Reading a Designed Interface on a Bacterial Response Regulator

The target is a response regulator from Flavobacteriaceae with a CheY-like receiver domain and an HTH DNA-binding domain; the sequence shown may cover only one of these domains.

Target sequence: MKTINAICLIDDDPITIFSVKKLIEVTKITQQVISFNNGIEALDYYKNTSTELFPTLILLDLNMPIIDGWEFIDAFSKLEISKKTFIYILTSSINPEDIKKVDEYDKKHPFSIKHLIKPVTKEKLNELAISICN

The binder is a 77-residue minibinder with three helices.

Starting binder sequence: MRRRTSFVEELRSMVLKERRRIFNRGGGRDRRSAGRYRRYIREALIILDQLEDDDDDSDDFRRAKRFLRRLLRRDDD

Structures and outcomes alike are computed here, not measured, so an experiment could disagree with any of them.

The site on the target combines a helix, from P14 to V26, with the loop from P119 to T121 and the neighboring K122. Its greasy surface comes from I15, F18, L23, V26 and V120. Around that lie charged groups: D13 is negative, while K22 and K122 are positive. In the starting model, binder helix 1 lays F7, E10, L11 and M14 against target F18. Helix 2 sets Y40 by D13, I47 against S19, V20 and L23, and Q50 by the 120–122 stretch. Binder L51, in the loop after helix 2, covers K22, L23 and V26, and F61 on helix 3 touches K22.

Each trial is compared with the baseline, meaning the best design so far.

1. Q: The first trial makes the substitution D57I, in the loop before binder helix 3. What does trading a negative side chain for a greasy one do here?

A: It is expected to make next to no difference, and the baseline stays as it is. Binder D57 has only a marginal contact with target K22, and I57 has no lasting contact at all. Probably little changes because this position contributes little to begin with.

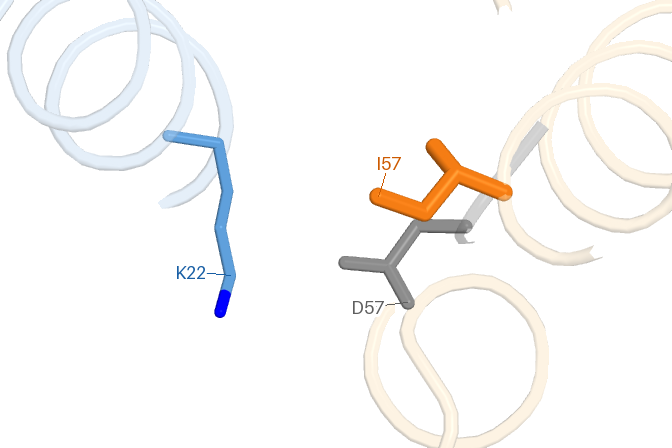
Close-up of D57I, with the old side chain in gray, the new one in orange and target residue K22 in blue. The close-ups each come from a single predicted structure, whose polar contacts are dashed; the description keeps to bonds found in a majority of the models.

2. Q: This trial combines E10Q on binder helix 1 with Y40Q and I47L on helix 2. How does the set compare with the baseline?

A: The trio is expected to be a stronger binder, and all three substitutions enter the baseline. Q10 still rests on target F18, now without a charge. Q40 hydrogen-bonds to D13 and also touches I15, while L47 keeps S19 and L23 but leaves V20. Elsewhere, binder R36 gains a salt bridge with D12, though F61 loses K22. One plausible reason is that a neutral side chain suits greasy F18 better than a charged one, but the trial cannot say which substitution matters.

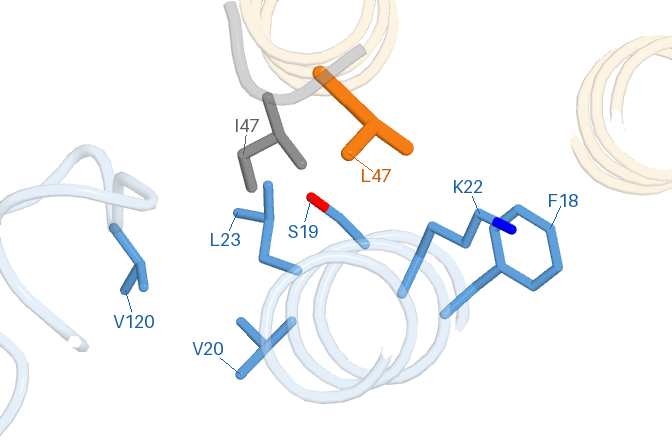
Close-up of I47L with target residues F18, S19, V20, K22, L23 and V120.

3. Q: Now Q10Y, L47F and L51F put aromatic rings on helix 1, on helix 2 and in the loop after it. Do larger rings suit this surface?

A: The design is expected to be a weaker binder, so the baseline is kept. Contacts do not shrink: Y10 stays on target F18, F47 adds F18 and K22 to S19 and L23, and F51 adds L23 to K22 and V26. Perhaps the added bulk fits poorly, but the three changes cannot be separated.

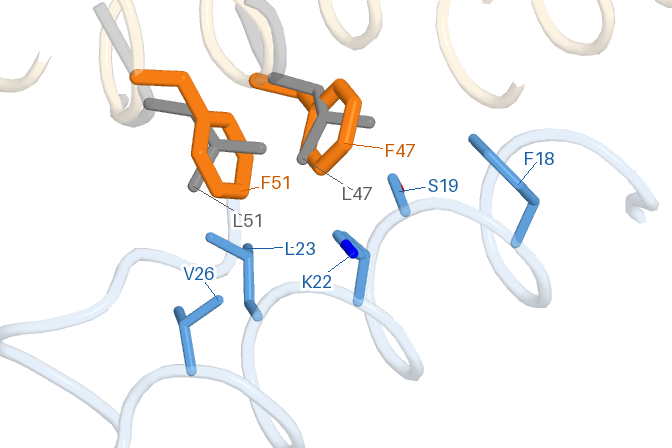
Close-up of L47F and L51F with target residues F18, S19, K22, L23 and V26.

4. Q: A44P places a proline within binder helix 2. What follows?

A: The substitution is expected to hurt, and the baseline stands. A44 only grazes target I15, whereas P44 rests firmly on it. Salt bridges also appear from binder E43 to K118 and from D54 to K122, while the one from R36 to D12 goes. The likely problem is the helix itself, since proline disrupts helical hydrogen bonding, and new contacts need not repay that.

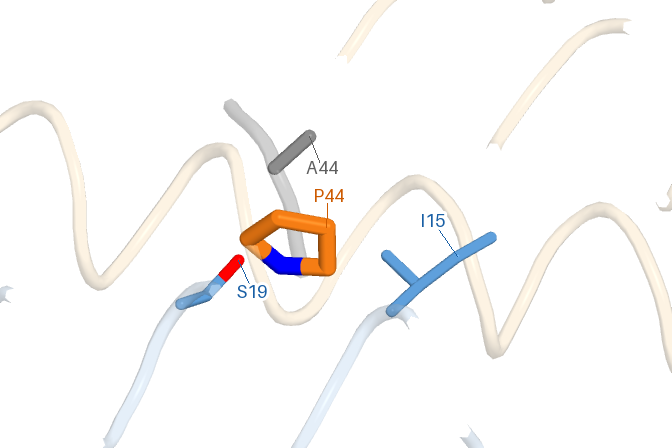
Close-up of A44P with target residues I15 and S19.

5. Q: L11F exchanges one greasy side chain for a larger, aromatic one on helix 1. Is the ring an advantage?

A: No, the variant is less likely to bind, by the model, and L11 remains in the baseline. Both side chains sit on target F18, and the variant even gains contacts from binder L51 to L23 and from F61 to K22. The contacts do not explain the loss; the extra size of phenylalanine is a possible cause.

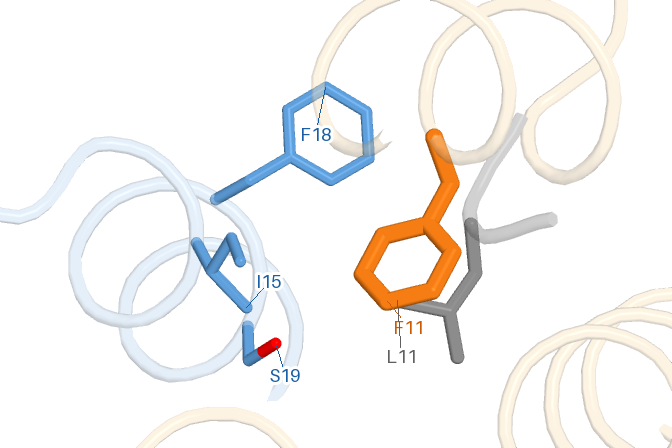
Close-up of L11F with target residues I15, F18 and S19.

6. Q: This trial joins R3K near the start of the chain, F7W on helix 1 and Q40E on helix 2. What is the combined effect?

A: The trio is expected to hurt badly, and none of it is carried forward. In the baseline, R3 has no lasting contact, F7 covers target F18 and K22, and Q40 hydrogen-bonds to D13 while touching I15. The variant has no dependable modelled placement, so its contacts cannot be compared. E40 would bring a negative charge toward negative D13, a likely penalty, though its share of the loss is unknown.

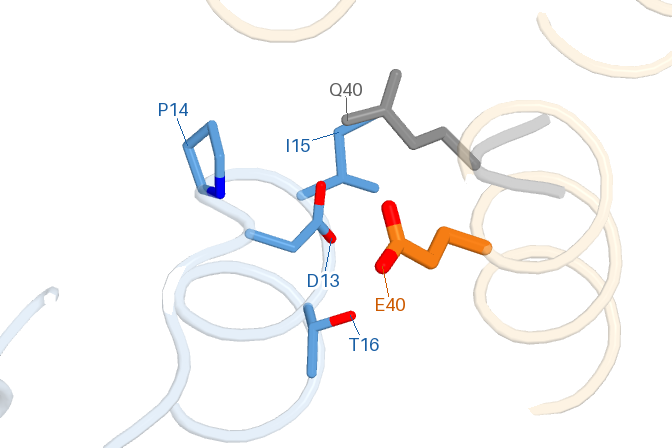
Close-up of Q40E with target residues D13, P14, I15 and T16.

7. Q: L11Y and E18N on helix 1 are tried together with L47M on helix 2. Where does this leave the design?

A: Roughly level with the baseline, which is retained. The binder shifts on the target. Y11 stays on F18 and N18 on P14, while M47 keeps S19 and L23 and adds V120. Binder R21 hydrogen-bonds to the backbone of D12, and E43 to S92, but F7 leaves K22 and Q10 leaves F18. Gains and losses may offset one another, which would hide any single effect.

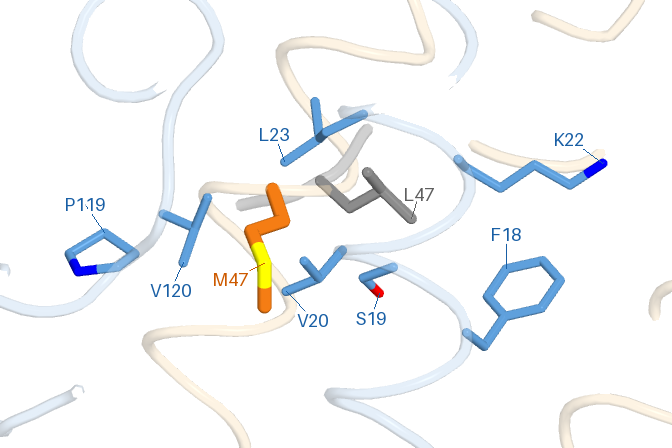
Close-up of L47M with target residues F18, S19, V20, K22, L23, P119 and V120.

8. Q: F7H tests a smaller, more polar ring on helix 1. Can it stand in for phenylalanine?

A: It is expected to be a far weaker binder, and F7 stays in the baseline. H7 still touches target F18 and K22, so the partners are the same. Histidine's polarity probably makes it a poorer cover for greasy F18. Binder M14 also loses I15, and E18 comes close to D13, which has the same charge.

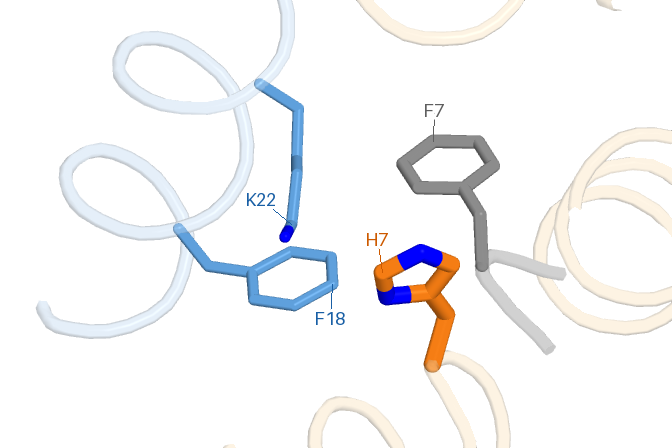
Close-up of F7H with target residues F18 and K22.

9. Q: E18K on helix 1 is combined with I46V and Q50I on helix 2. How does this set fare?

A: It is much less likely to bind, by the model, and the baseline is unchanged. There, E18 rests on target P14, I46 on P119, and Q50 on T121. The side chain of Q50 also hydrogen-bonds to the backbone of K122, and its own backbone bonds to K122 as well. The variant has no reliable modelled position. Isoleucine's side chain cannot make hydrogen bonds, which may contribute, but the trial does not isolate it.

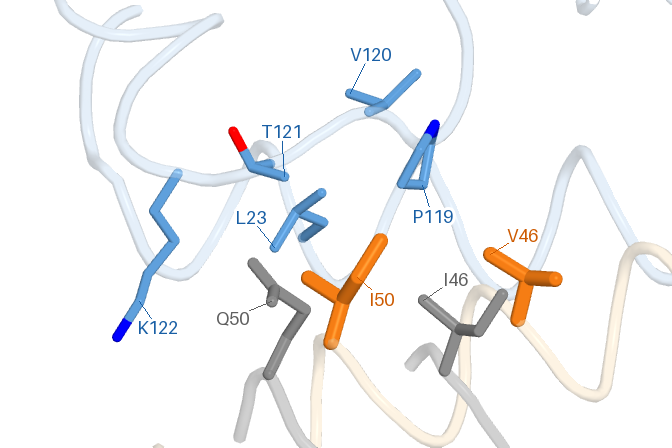
Close-up of Q50I and I46V with target residues L23, P119, V120, T121 and K122.

10. Q: L51Q puts a polar amide in the loop after helix 2. Does the position accept it?

A: Apparently not: the substitution is expected to hurt severely, and L51 is kept. In the baseline, L51 covers target K22 and V26. With Q51, the model settles on no trustworthy arrangement, so there are no new contacts to weigh. The likely reason is that a polar side chain is a poor partner for a greasy one such as V26.

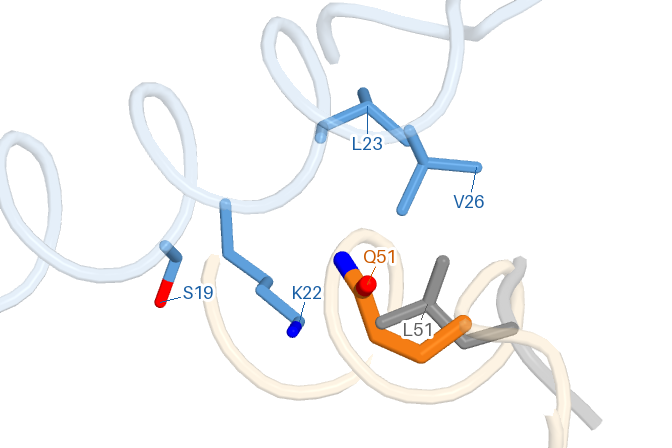
Close-up of L51Q with target residues S19, K22, L23 and V26.

11. Q: L11Y returns, this time alone. What does tyrosine do on helix 1 without companions?

A: It is expected to be a much weaker binder, and the baseline holds. Y11 keeps target F18 and even gains a hydrogen bond to S19, though binder E18 now lies near like-charged D13. As with L11F, the larger ring may fit badly. Yet the same tyrosine came out about level in trial 7, beside E18N and L47M, so its cost seems to depend on its surroundings.

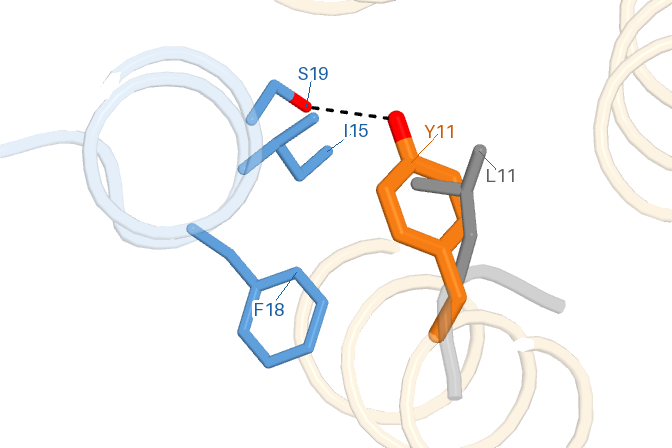
Close-up of L11Y with target residues I15, F18 and S19.

12. Q: R3K is tried again, now with M14E on helix 1 and Q50M on helix 2. What happens?

A: The design is expected to fare far worse, and the baseline remains. M14 there touches target P14, I15 and F18, while Q50 has T121 and its hydrogen bonds with K122. No dependable placement emerges for the variant. A charge at position 14 would face a largely greasy patch, a probable handicap, but the blame cannot be divided among the three.

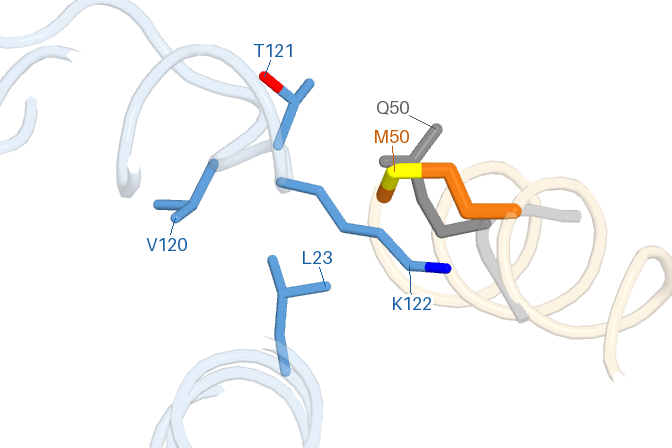
Close-up of Q50M with target residues L23, V120, T121 and K122.

13. Q: E43G removes a whole side chain from helix 2. Is anything lost or gained?

A: The substitution is expected to help, and G43 joins the baseline. E43 touches and hydrogen-bonds to target T16, but it also sits near D13, another negative group. G43 has no lasting contact. Relief from that like-charge repulsion probably outweighs the lost bond. Nearby, binder L47 gains V20, L48 gains S19 and L51 gains L23.

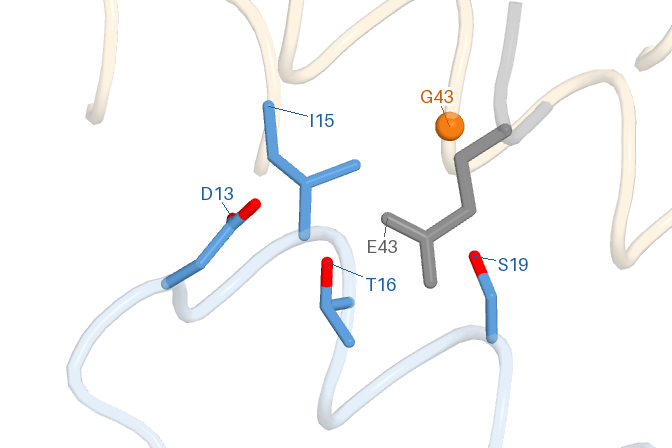
Close-up of E43G with target residues D13, I15, T16 and S19.

14. Q: M14L swaps one greasy side chain for another on helix 1. Does the shape matter?

A: It seems to: the variant is more likely to bind, by the model, and L14 enters the baseline. M14 reaches target P14, I15 and F18, whereas L14 keeps only F18. The contacts alone would not suggest a gain. Leucine is less flexible than methionine, so it may lose less freedom on binding.

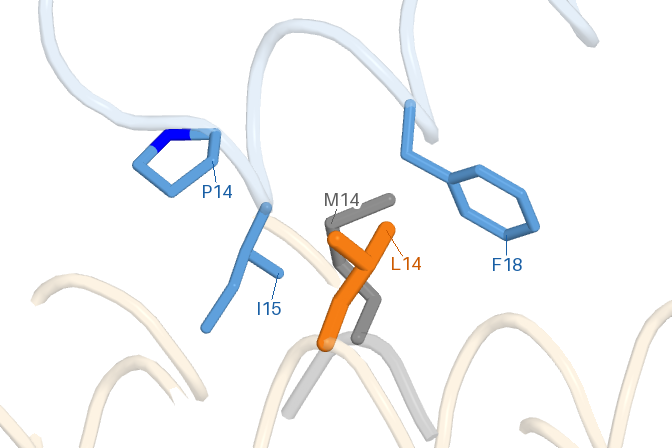
Close-up of M14L with target residues P14, I15 and F18.

15. Q: Q50E replaces a neutral amide on helix 2 with a negative group of similar size. Is the difference important?

A: Very much so: it is expected to be a far weaker binder, and Q50 stays. E50 keeps target L23, T121 and its hydrogen bonds with K122, but its side chain loses the bond to the backbone of V120. A charged acid is probably no substitute for a neutral amide here. Binder L47 also leaves V20 and V120, and L48 leaves S19.

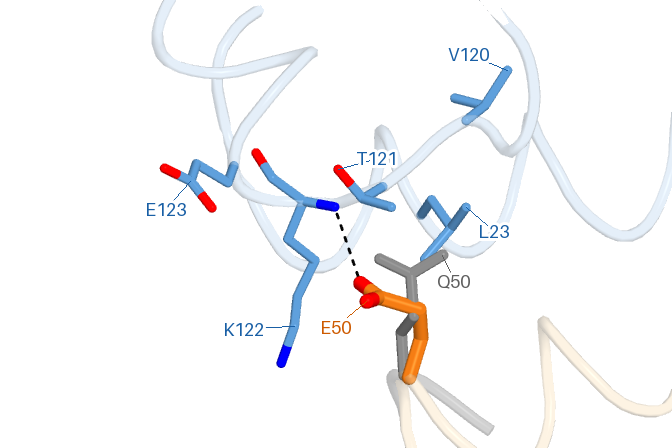
Close-up of Q50E with target residues L23, V120, T121, K122 and E123.

16. Q: F7W, seen earlier in a set, is now tested alone on helix 1. How does the larger ring do?

A: It is expected to hurt, though less drastically than F7H, and the baseline keeps F7. W7 still covers target F18 and K22. Around it, binder L47 trades V20 and V120 for F18 and L23, and L48 loses S19. Tryptophan's extra size may be what disturbs the fit.

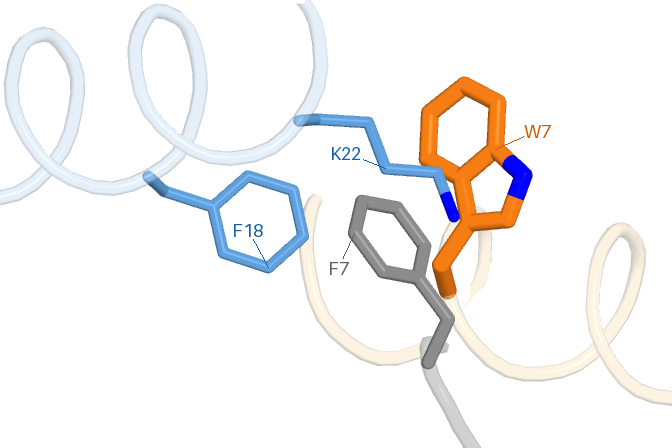
Close-up of F7W with target residues F18 and K22.

17. Q: F61I takes the aromatic ring off helix 3. Can a branched greasy side chain replace it?

A: Not fully, as the variant is expected to be a weaker binder, and F61 is retained. Both side chains touch target K22, and binder D57 even gains a salt bridge with that lysine. An aromatic ring can interact favorably with a positive charge, which may be what isoleucine lacks.

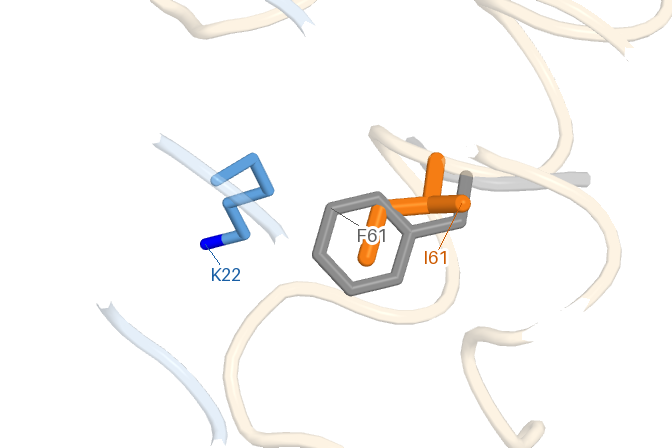
Close-up of F61I with target residue K22.

18. Q: Q40R sets a positive side chain on helix 2 near the target's acidic residues. Does opposite charge pay off?

A: It is expected to hurt badly, and Q40 stays in the baseline. R40 forms salt bridges with target D12 and D13, in place of the hydrogen bond from Q40 to D13. Binder L48 loses S19, but that hardly accounts for so large a drop. The contacts leave the result unexplained.

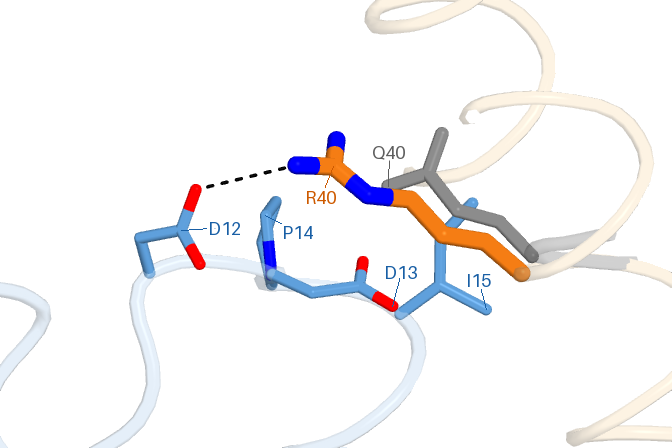
Close-up of Q40R with target residues D12, D13, P14 and I15.

The best design overall is the baseline after trial 14. It carries E10Q, M14L, Y40Q, E43G and I47L, and it is expected to be a far stronger binder than the starting design.

Final binder sequence: MRRRTSFVEQLRSLVLKERRRIFNRGGGRDRRSAGRYRRQIRGALILLDQLEDDDDDSDDFRRAKRFLRRLLRRDDD

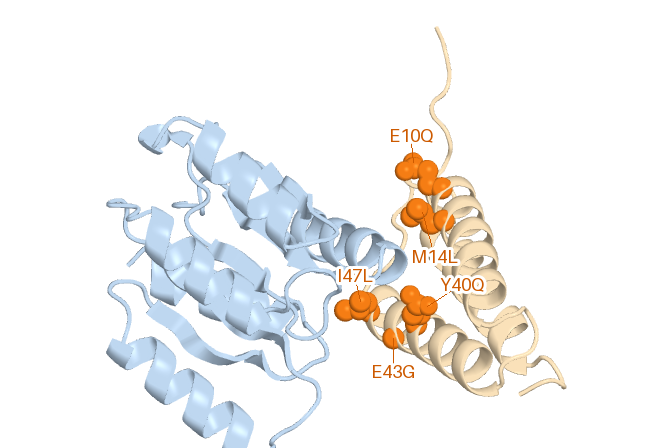
The whole final complex, target in pale blue and binder in pale orange, with side chains that differ from the start shown as orange spheres.

What does this target want from a binder? The predictions favor a greasy helix 1 over target F18. Position 7 does best with phenylalanine: histidine and tryptophan both lose when tried alone. Position 11 favors leucine over lone aromatic replacements, though tyrosine is tolerated in one combination. Position 14 favors leucine over methionine.

On helix 2, position 50 needs its neutral glutamine, whose side chain bonds to the backbone of V120 and K122. Glutamate fails there alone, and isoleucine and methionine sit in failing sets. Position 40 favors neutral glutamine beside D13: arginine loses heavily despite its salt bridges, and glutamate appears only in a failing set. Position 43 is better with no side chain than with a negative one near D13. Leucine at 47 and glutamine at 10 arrive in a successful set, so their own shares remain unknown.

Beyond helix 2, position 51 calls for a greasy side chain, with leucine the best supported, and position 61 favors phenylalanine against K22. The predictions advise against proline at position 44, negative charge facing D13, and polar replacements at positions 7 and 51. They also show that keeping or adding a contact does not by itself make a better design.